Substitutions in a minibinder against TonB

The target is the energy transducer TonB from Trinickia, possibly just one domain of it.

Target sequence: MAKQPPSASASSSAIPEHQASAVVASEAQTEPIFNAAYLHNPAPDYPPMALQRRWEGTVLLKVRVLADGRAEQVTVITSSGHASLDDAAVQAVTAWRFIPARRAGEAIDGWVHVPLVFKAE

Starting binder, 69 residues: SLSKEEFTRRIREEFLRMAREQGVEEEARRFQRRNPELFEMFEPGEGGSSVEEKAFAVLNAFEQYRRRQ

Predicted complex (target, then binder):
């Protein structure tokens, strides 16, 4: 008369594998937002001398947005080719208000790229 | 690997998709034609950002520019 032995306990050995990398990016993170109507973020002023000279270009900024929605750091990643346009973009964006990045419904610090256009039309 | 040209094309496509969802596709197409360099300034893999994140950044700039008018 043969009986099946009891199964070995399986519950205690599975946990370590999941912890090895579970800390990273288990949930999607939103990017900071700057275009919502209630934020009232004005476009950069076109510097008058740049406008008179018909200087144009685009500026790419990288902005560190704090969990409270304020810009902590504004860095020019791609210059327009004209310092006056770049400076105008930085001055404007530094004063902007942002909807902060969120993860699992909680506001967190985050980064966002902010492209800006200067065209003399 | 994904070329700069393909990355830029995907950003343009995603930008238009987002604009269509907001009912402003025609104006967005005009903006894109008038500002091609805006979509070309991103590099693949830069900052770990995706096509969707770059398209959203351009959409936000488009909306901001529109309000200035």
């Amino acid at each position: 008369m043969a009986k099946q032995p009891p199964s070995a306990s399986a519950s205690s050995s599975a946990i370590p594998e999941h912890q090895a990398s579970a800390v990273v990016a288990s949930e999607a993170q939103t990017e900071p937002i700057f275009n919502a109507a209630y934020l009232h973020n004005p476009a950069p002023d076109y510097p008058p001398m740049a406008l008179q000279r018909r200087w144009e270009g685009t500026v790419l900024l990288k902005v560190r947005v704090l969990a409270d929605g304020r810009a902590e750091q504004v860095t020019v990643i791609t210059s327009s080719g004209h310092a006056s346009l770049d400076d105008a973009a930085v001055q404007a964006v530094t004063a902007w208000r942002f909807i902060p990045a969120r993860r699992a419904g909680e506001a967190i610090d985050g980064w966002v790229h902010v492209p800006l256009v200067f065209k003399a039309e | 690997s994904l070329s700069k040209e393909e990355f830029t094309r995907r950003i343009r496509e995603e930008f238009l998709r987002m604009a269509r969802e907001q009912g402003v596709e025609e104006e967005a197409r005009r903006f894109q034609r008038r500002n091609p360099e805006l979509f070309e300034m991103f590099e693949p893999g830069e900052g770990g950002s995706s096509v969707e994140e770059k398209a959203f950044a351009v959409l936000n700039a488009f909306e901001q520019y529109r309000r200035r008018q």

Every structure here is a prediction, and every effect on binding is computed from the modelled interface rather than measured.

Trial 1 changes K to L at position 54, in the binder's fourth helix, and the design is about as likely to bind as before, by the model. The starting design has no reliable placement on the target, and trading a positive charge for a hydrophobic branch does not give it one. The start remains the incumbent, meaning the best design so far, on which each new trial is built.

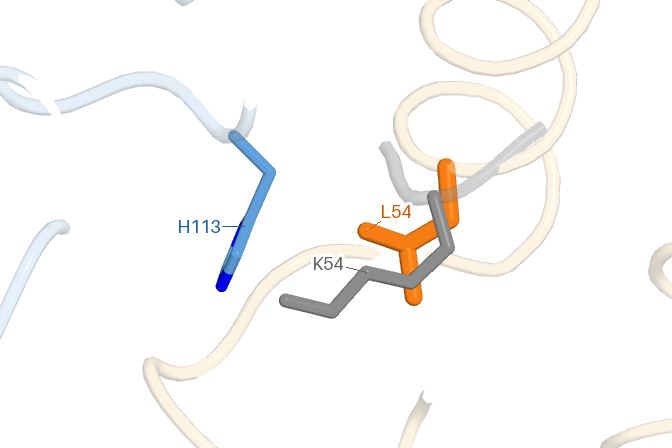
K to L at binder position 54 near target H113, with the old side chain in gray, the new one in orange and target residues in blue. Dashes in these pictures mark polar contacts in a single prediction; the discussion ignores those that don't recur across predictions.

Trial 2 puts I in place of Q at position 64, further along the same helix. The score is essentially unchanged. Isoleucine replaces a polar amide with a compact hydrocarbon side chain, but the model still cannot settle on how the proteins meet, so the substitution is dropped.

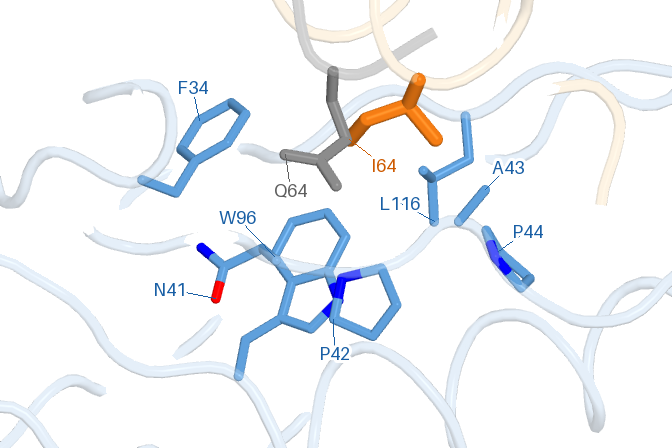
Q to I at binder position 64, with target F34, N41, P42, A43, P44, W96 and L116.

Trial 3, N to Y at position 35 in a binder loop, also comes out level with the incumbent. The new tyrosine does lie against target V117, where the asparagine had no dependable position. An aromatic ring is a reasonable partner for a valine, but this contact brings no clear predicted gain and is not kept.

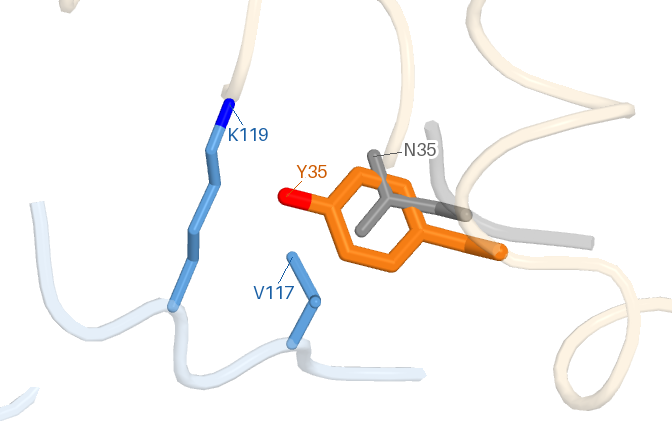
N to Y at binder position 35, beside target V117 and K119.

Trial 4 combines L to Q at position 38, in the third helix, with R to K at position 67, in the fourth. The pair is inferior by the score. One substitution makes a hydrophobic position polar, while the other keeps the charge but has fewer hydrogen-bond donors. Docking is uncertain before and after, and the loss cannot be assigned to either one.

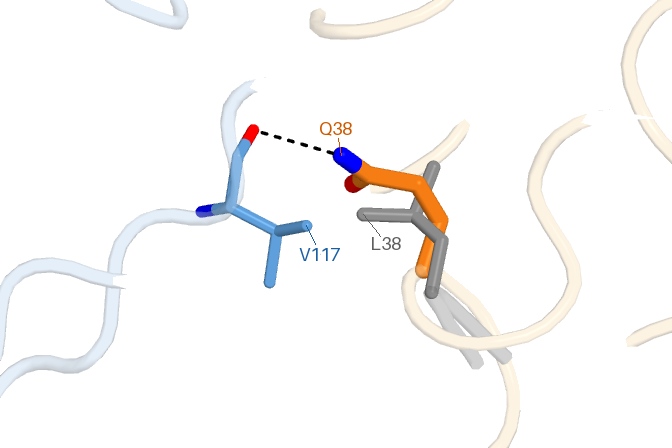
L to Q at binder position 38 near target V117, with the old binder laid onto the new pose.

Trial 5 tries N to L at position 60, in the fourth helix, and the model finds the result less likely to bind. Leucine is similar in size to asparagine but has no side-chain hydrogen-bonding groups. That could matter, though without a trustworthy complex there are no contacts to confirm it. N60 stays.

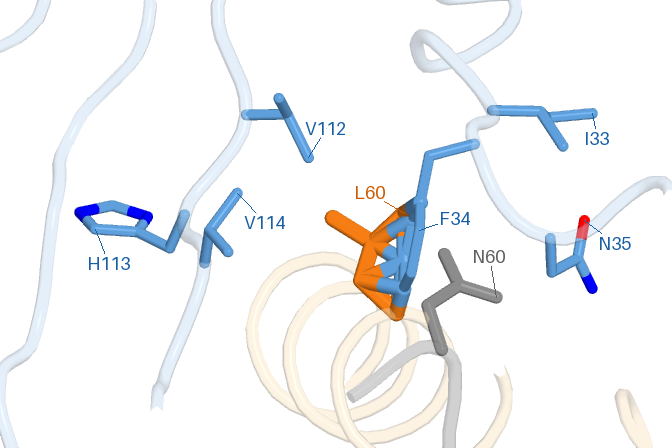
N to L at binder position 60, with target I33, F34, N35, V112, H113 and V114.

Trial 6 is R to E at position 68, near the end of that helix, and it scores as inferior to the incumbent. The substitution reverses the charge and shortens the side chain. Neither version docks convincingly, so contacts cannot explain the drop.

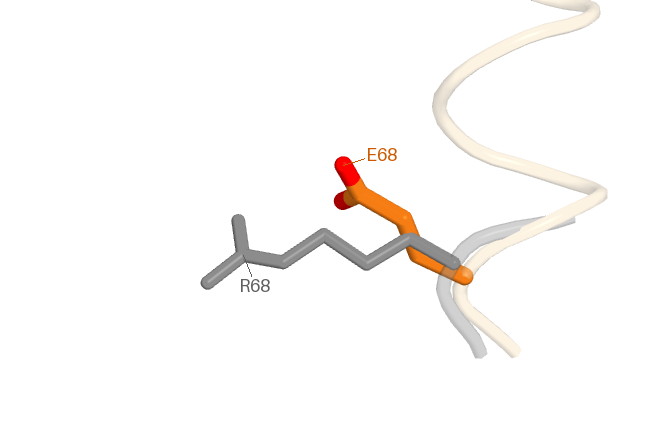
R to E at binder position 68, with the old binder laid onto the new pose and no target residue close enough to draw.

In trial 7, F to Q at position 56 leaves the predicted chance of binding about where it was. This fourth-helix position loses an aromatic ring and gains an amide, and the placement remains unresolved. A tie between two poorly docked designs says little about what the position prefers, and F56 is retained.

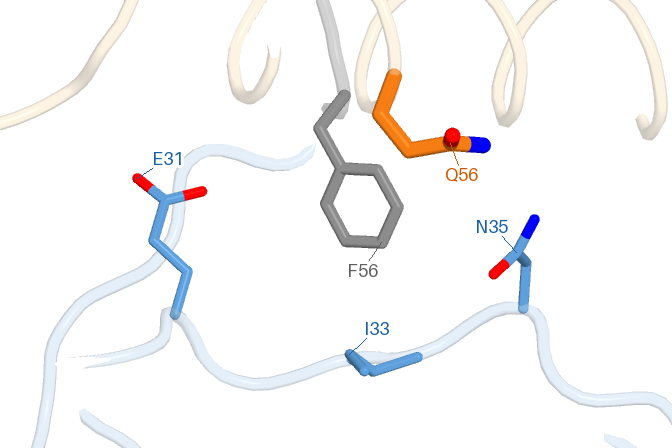
F to Q at binder position 56, near target E31, I33 and N35.

Trial 8 changes F to Y at position 31, in the second helix. By the model, this design is less likely to bind. The only addition is a hydroxyl, which can be costly if a ring is buried, but the unsettled complexes offer no evidence for a cause.

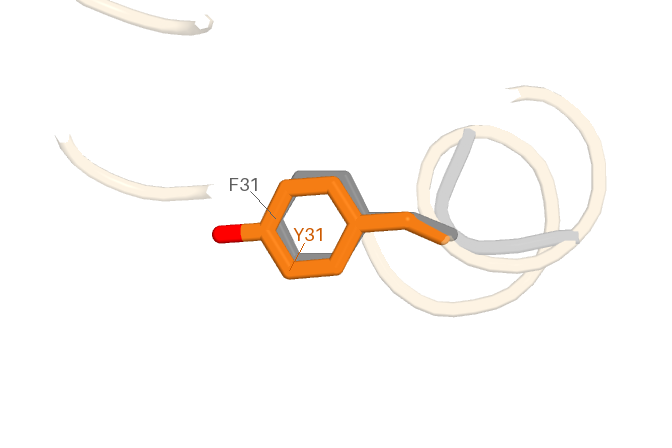
F to Y at binder position 31, with the old binder laid onto the new pose and no target residue within drawing range.

Trial 9 takes R to S at position 67, and the score hardly moves. A long, charged side chain becomes a small polar one, and the binder still has no defined seat on TonB. The arginine stays.

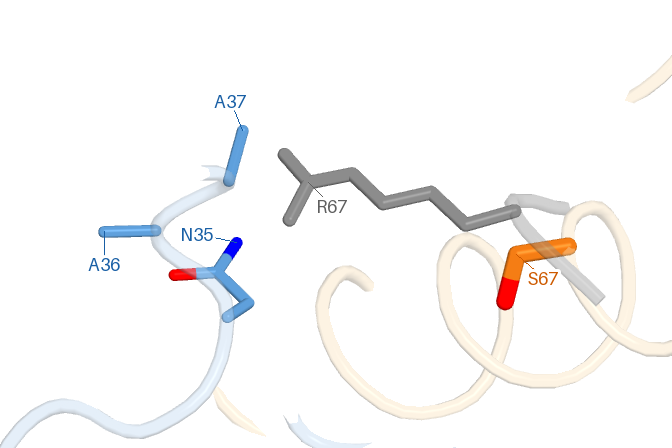
R to S at binder position 67, near target N35, A36 and A37.

Trial 10 makes L to E at position 38, which is inferior by the score. Again the docking is too doubtful to interpret. Both designs that put a polar residue here have now lost, hinting that the position needs hydrophobic character, although the glutamine came with a second substitution. The start is still the incumbent.

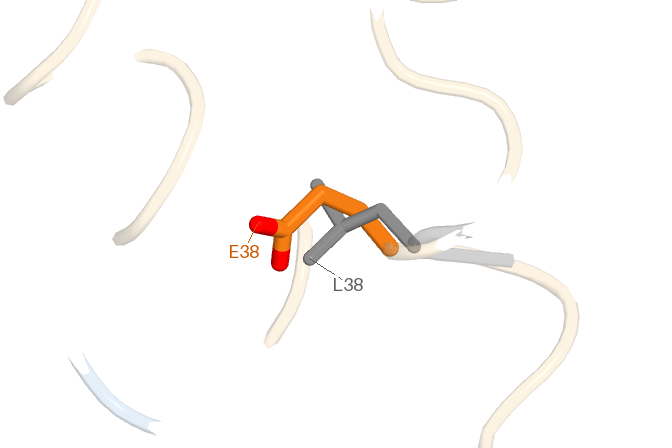
L to E at binder position 38, with the old binder laid onto the new pose and no target residue near enough to show.

Trial 11 is Q to F at position 64, and the design becomes far more likely to bind, by the model. Where the glutamine version had no reliable pose, the phenylalanine nestles among target F34, N35, N41, A43 and W96. These loop residues offer aromatic rings, a methyl group and flat amides, all surfaces that a phenyl ring can rest against. Isoleucine at the same position achieved nothing, so hydrophobicity alone seems insufficient, and the ring's size and flat shape probably let it fill the site. This design is the new incumbent.

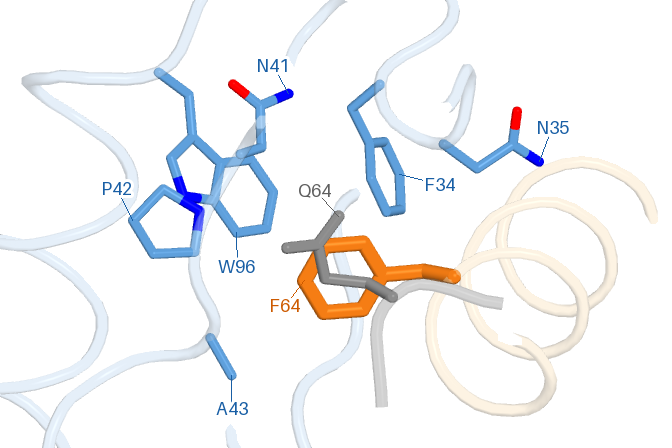
Q to F at binder position 64, among target F34, N35, N41, P42, A43 and W96.

Trial 12 pairs E to R at position 21, in the first helix, with S to L at position 49, in a loop. Together they are superior by the score. Position 21 makes no consistent contact with TonB in either form. Serine 49 made none either, but the leucine reaches target H113, where its hydrocarbon can lie against the histidine ring.

Elsewhere, binder E53 is no longer close to target E31, which should ease a repulsion between negative charges. Binder F56 also loses contact with target E31, and binder E63 with target N35. The leucine contact and the relieved repulsion are both plausible contributors, but neither substitution is tested alone. Both are carried forward.

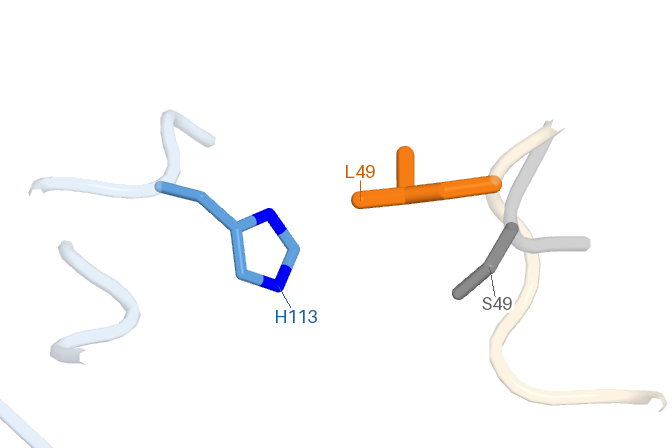
S to L at binder position 49, next to target H113.

Trial 13 replaces Y with I at position 65, in the fourth helix, making the design far less likely to bind in the model. The tyrosine rests against L116 and V117 on a target strand and hydrogen-bonds to the backbone of V117. With isoleucine, the binder no longer docks reliably. Isoleucine has neither the ring's reach nor its hydroxyl, and this trial cannot say which matters more. Y65 stays.

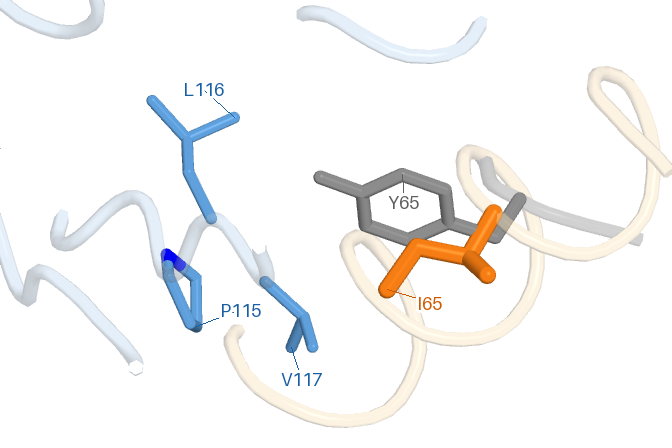
Y to I at binder position 65, with target P115, L116 and V117.

Trial 14, F to L at position 7 in the first helix, is superior by the score. Neither residue makes lasting contact with the target, so the contacts do not account for the gain. The smaller hydrophobic side chain may adjust how the binder's own helices fit together, but that is a guess. L7 joins the incumbent.

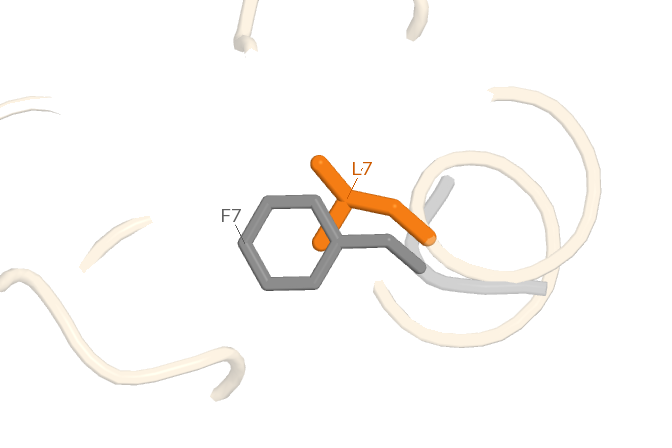
F to L at binder position 7, with no target residue close enough to draw.

Trial 15 makes F to G at position 64 along with R to T at position 67. The result is far inferior by the score. The ring that sat among target F34, N35, N41, A43 and W96 is gone, as is the arginine that hydrogen-bonded to the backbone of target N35, and the pose becomes uncertain. Glycine also tends to destabilize a helix. Given trial 11, losing the ring is the likelier main cause, but the threonine may contribute. Serine's tie at position 67 came in an undocked design and cannot settle the question. Neither substitution is kept.

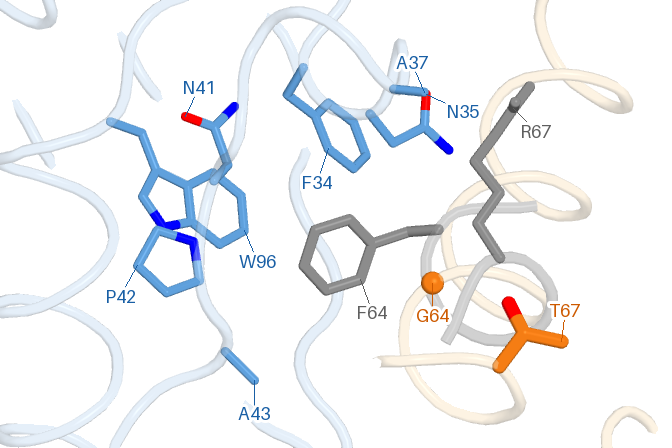
F to G at binder position 64 and R to T at 67, with target F34, N35, A37, N41, P42, A43 and W96.

Trial 16 shortens L to V at position 38, and by the model binding is much less likely. Leucine sits firmly against T58, P115 and V117 on the target's strands, whereas valine only grazes them. Binder E53 also comes close to the like-charged target E31. Taken with the earlier polar substitutions, this suggests that position 38 needs both hydrophobicity and enough length to reach the surface. Valine's weaker preference for helices may add to the cost. The leucine stays.

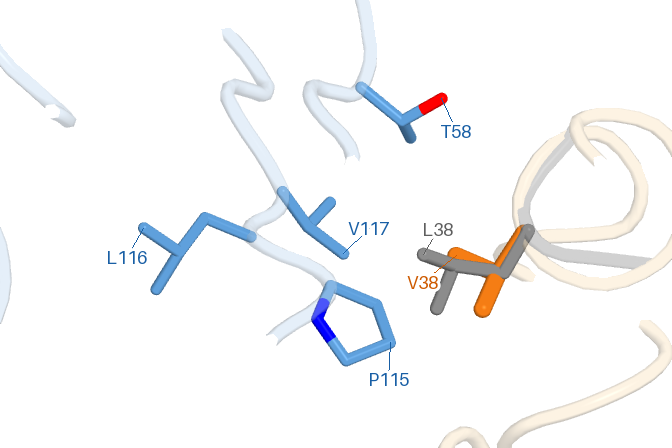
L to V at binder position 38, with target T58, P115, L116 and V117.

Trial 17 trims V to A at position 58 in the binder's fourth helix. The score rates it far inferior. Both residues only brush target P115, so the direct contact changes little. The visible loss is in the third helix, where binder E37 and L38 both come away from target T58. The valine may therefore act as a support that holds neighboring parts of the binder in place, and it is retained.

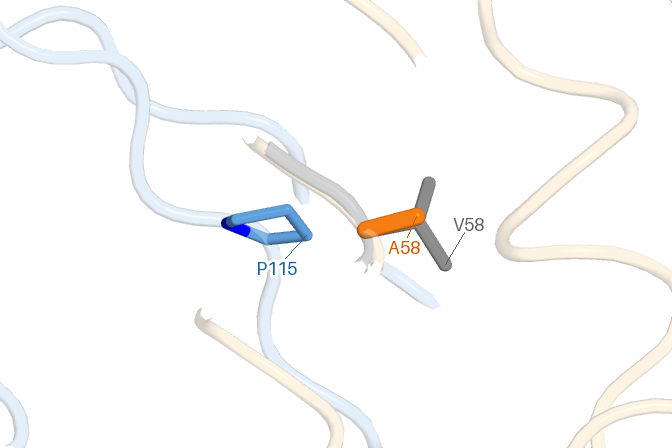
V to A at binder position 58, beside target P115.

Trial 18 changes K to A at position 54, and the model finds this design more likely to bind. Neither side chain has a persistent target contact, and the one change elsewhere is that binder M41 loses touch with target V59, which does not explain a gain. Alanine favors helices and removes a flexible, charged side chain, so an indirect effect is possible. Leucine made no difference here in trial 1, but that design lacked a settled pose, so the two are hard to compare. A54 is kept.

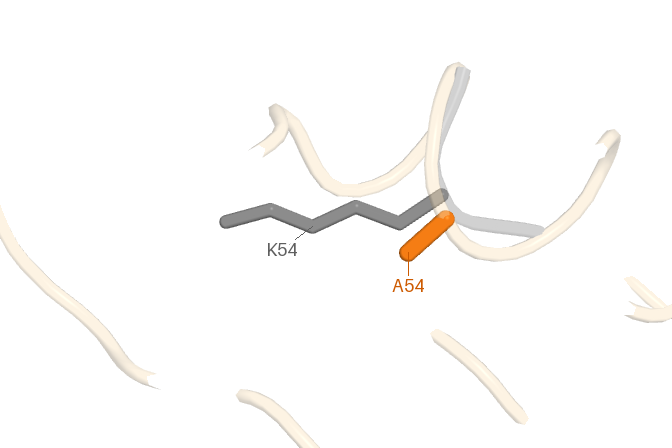
K to A at binder position 54, with no target residue near enough to draw.

The best design overall is the one from trial 18. It carries F to L at position 7, E to R at 21, S to L at 49, K to A at 54 and Q to F at 64. It is far superior to the start by the score, and its predicted interface is confident.

Final sequence: SLSKEELTRRIREEFLRMARRQGVEEEARRFQRRNPELFEMFEPGEGGLSVEEAAFAVLNAFEFYRRRQ

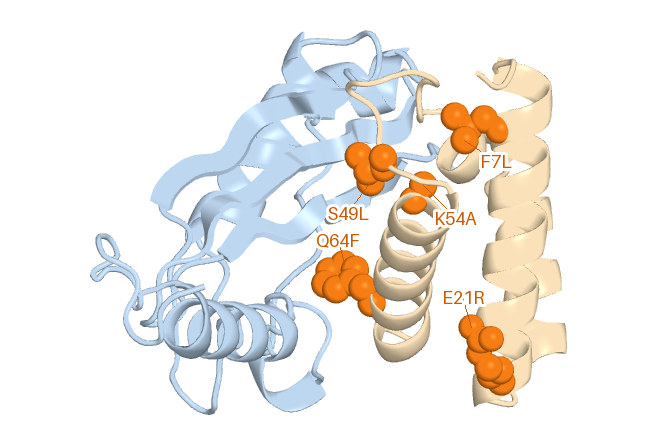
The whole final complex, with the target in pale blue, the binder in pale orange and the side chains that differ from the start as orange spheres.

For this target, the predictions favor two adjacent aromatic residues on the binder's fourth helix. Position 64 wants a ring such as phenylalanine in the loop site around target F34 and W96. Position 65 wants tyrosine, lying along target L116 and V117 and hydrogen-bonding to the strand's backbone. From the third helix, a leucine at 38 reaches target T58, P115 and V117, with valine at binder position 58 apparently supporting that arrangement.

In the final model, the strand contacts extend through binder M41 and F42 against target L60, A57 and A61 against target P115, and L49 against target H113. Polar groups complete the interface. Binder N60 and R67 hydrogen-bond to target N35, R68 to the backbone of target N41, and backbone hydrogen bonds link binder R34 with target K119 and binder M41 with target T78. Most of these are not tested individually in a docked design, so they are less firmly established.

The predictions argue against isoleucine in place of either aromatic, shorter or polar residues at 38, and alanine at 58. More tentatively, they disfavor leucine at 60, glutamate at 68, tyrosine at 31 and a negative charge close to target E31. They also favor leucine at 7 and alanine at 54, so positions with no lasting target contact deserve attention too.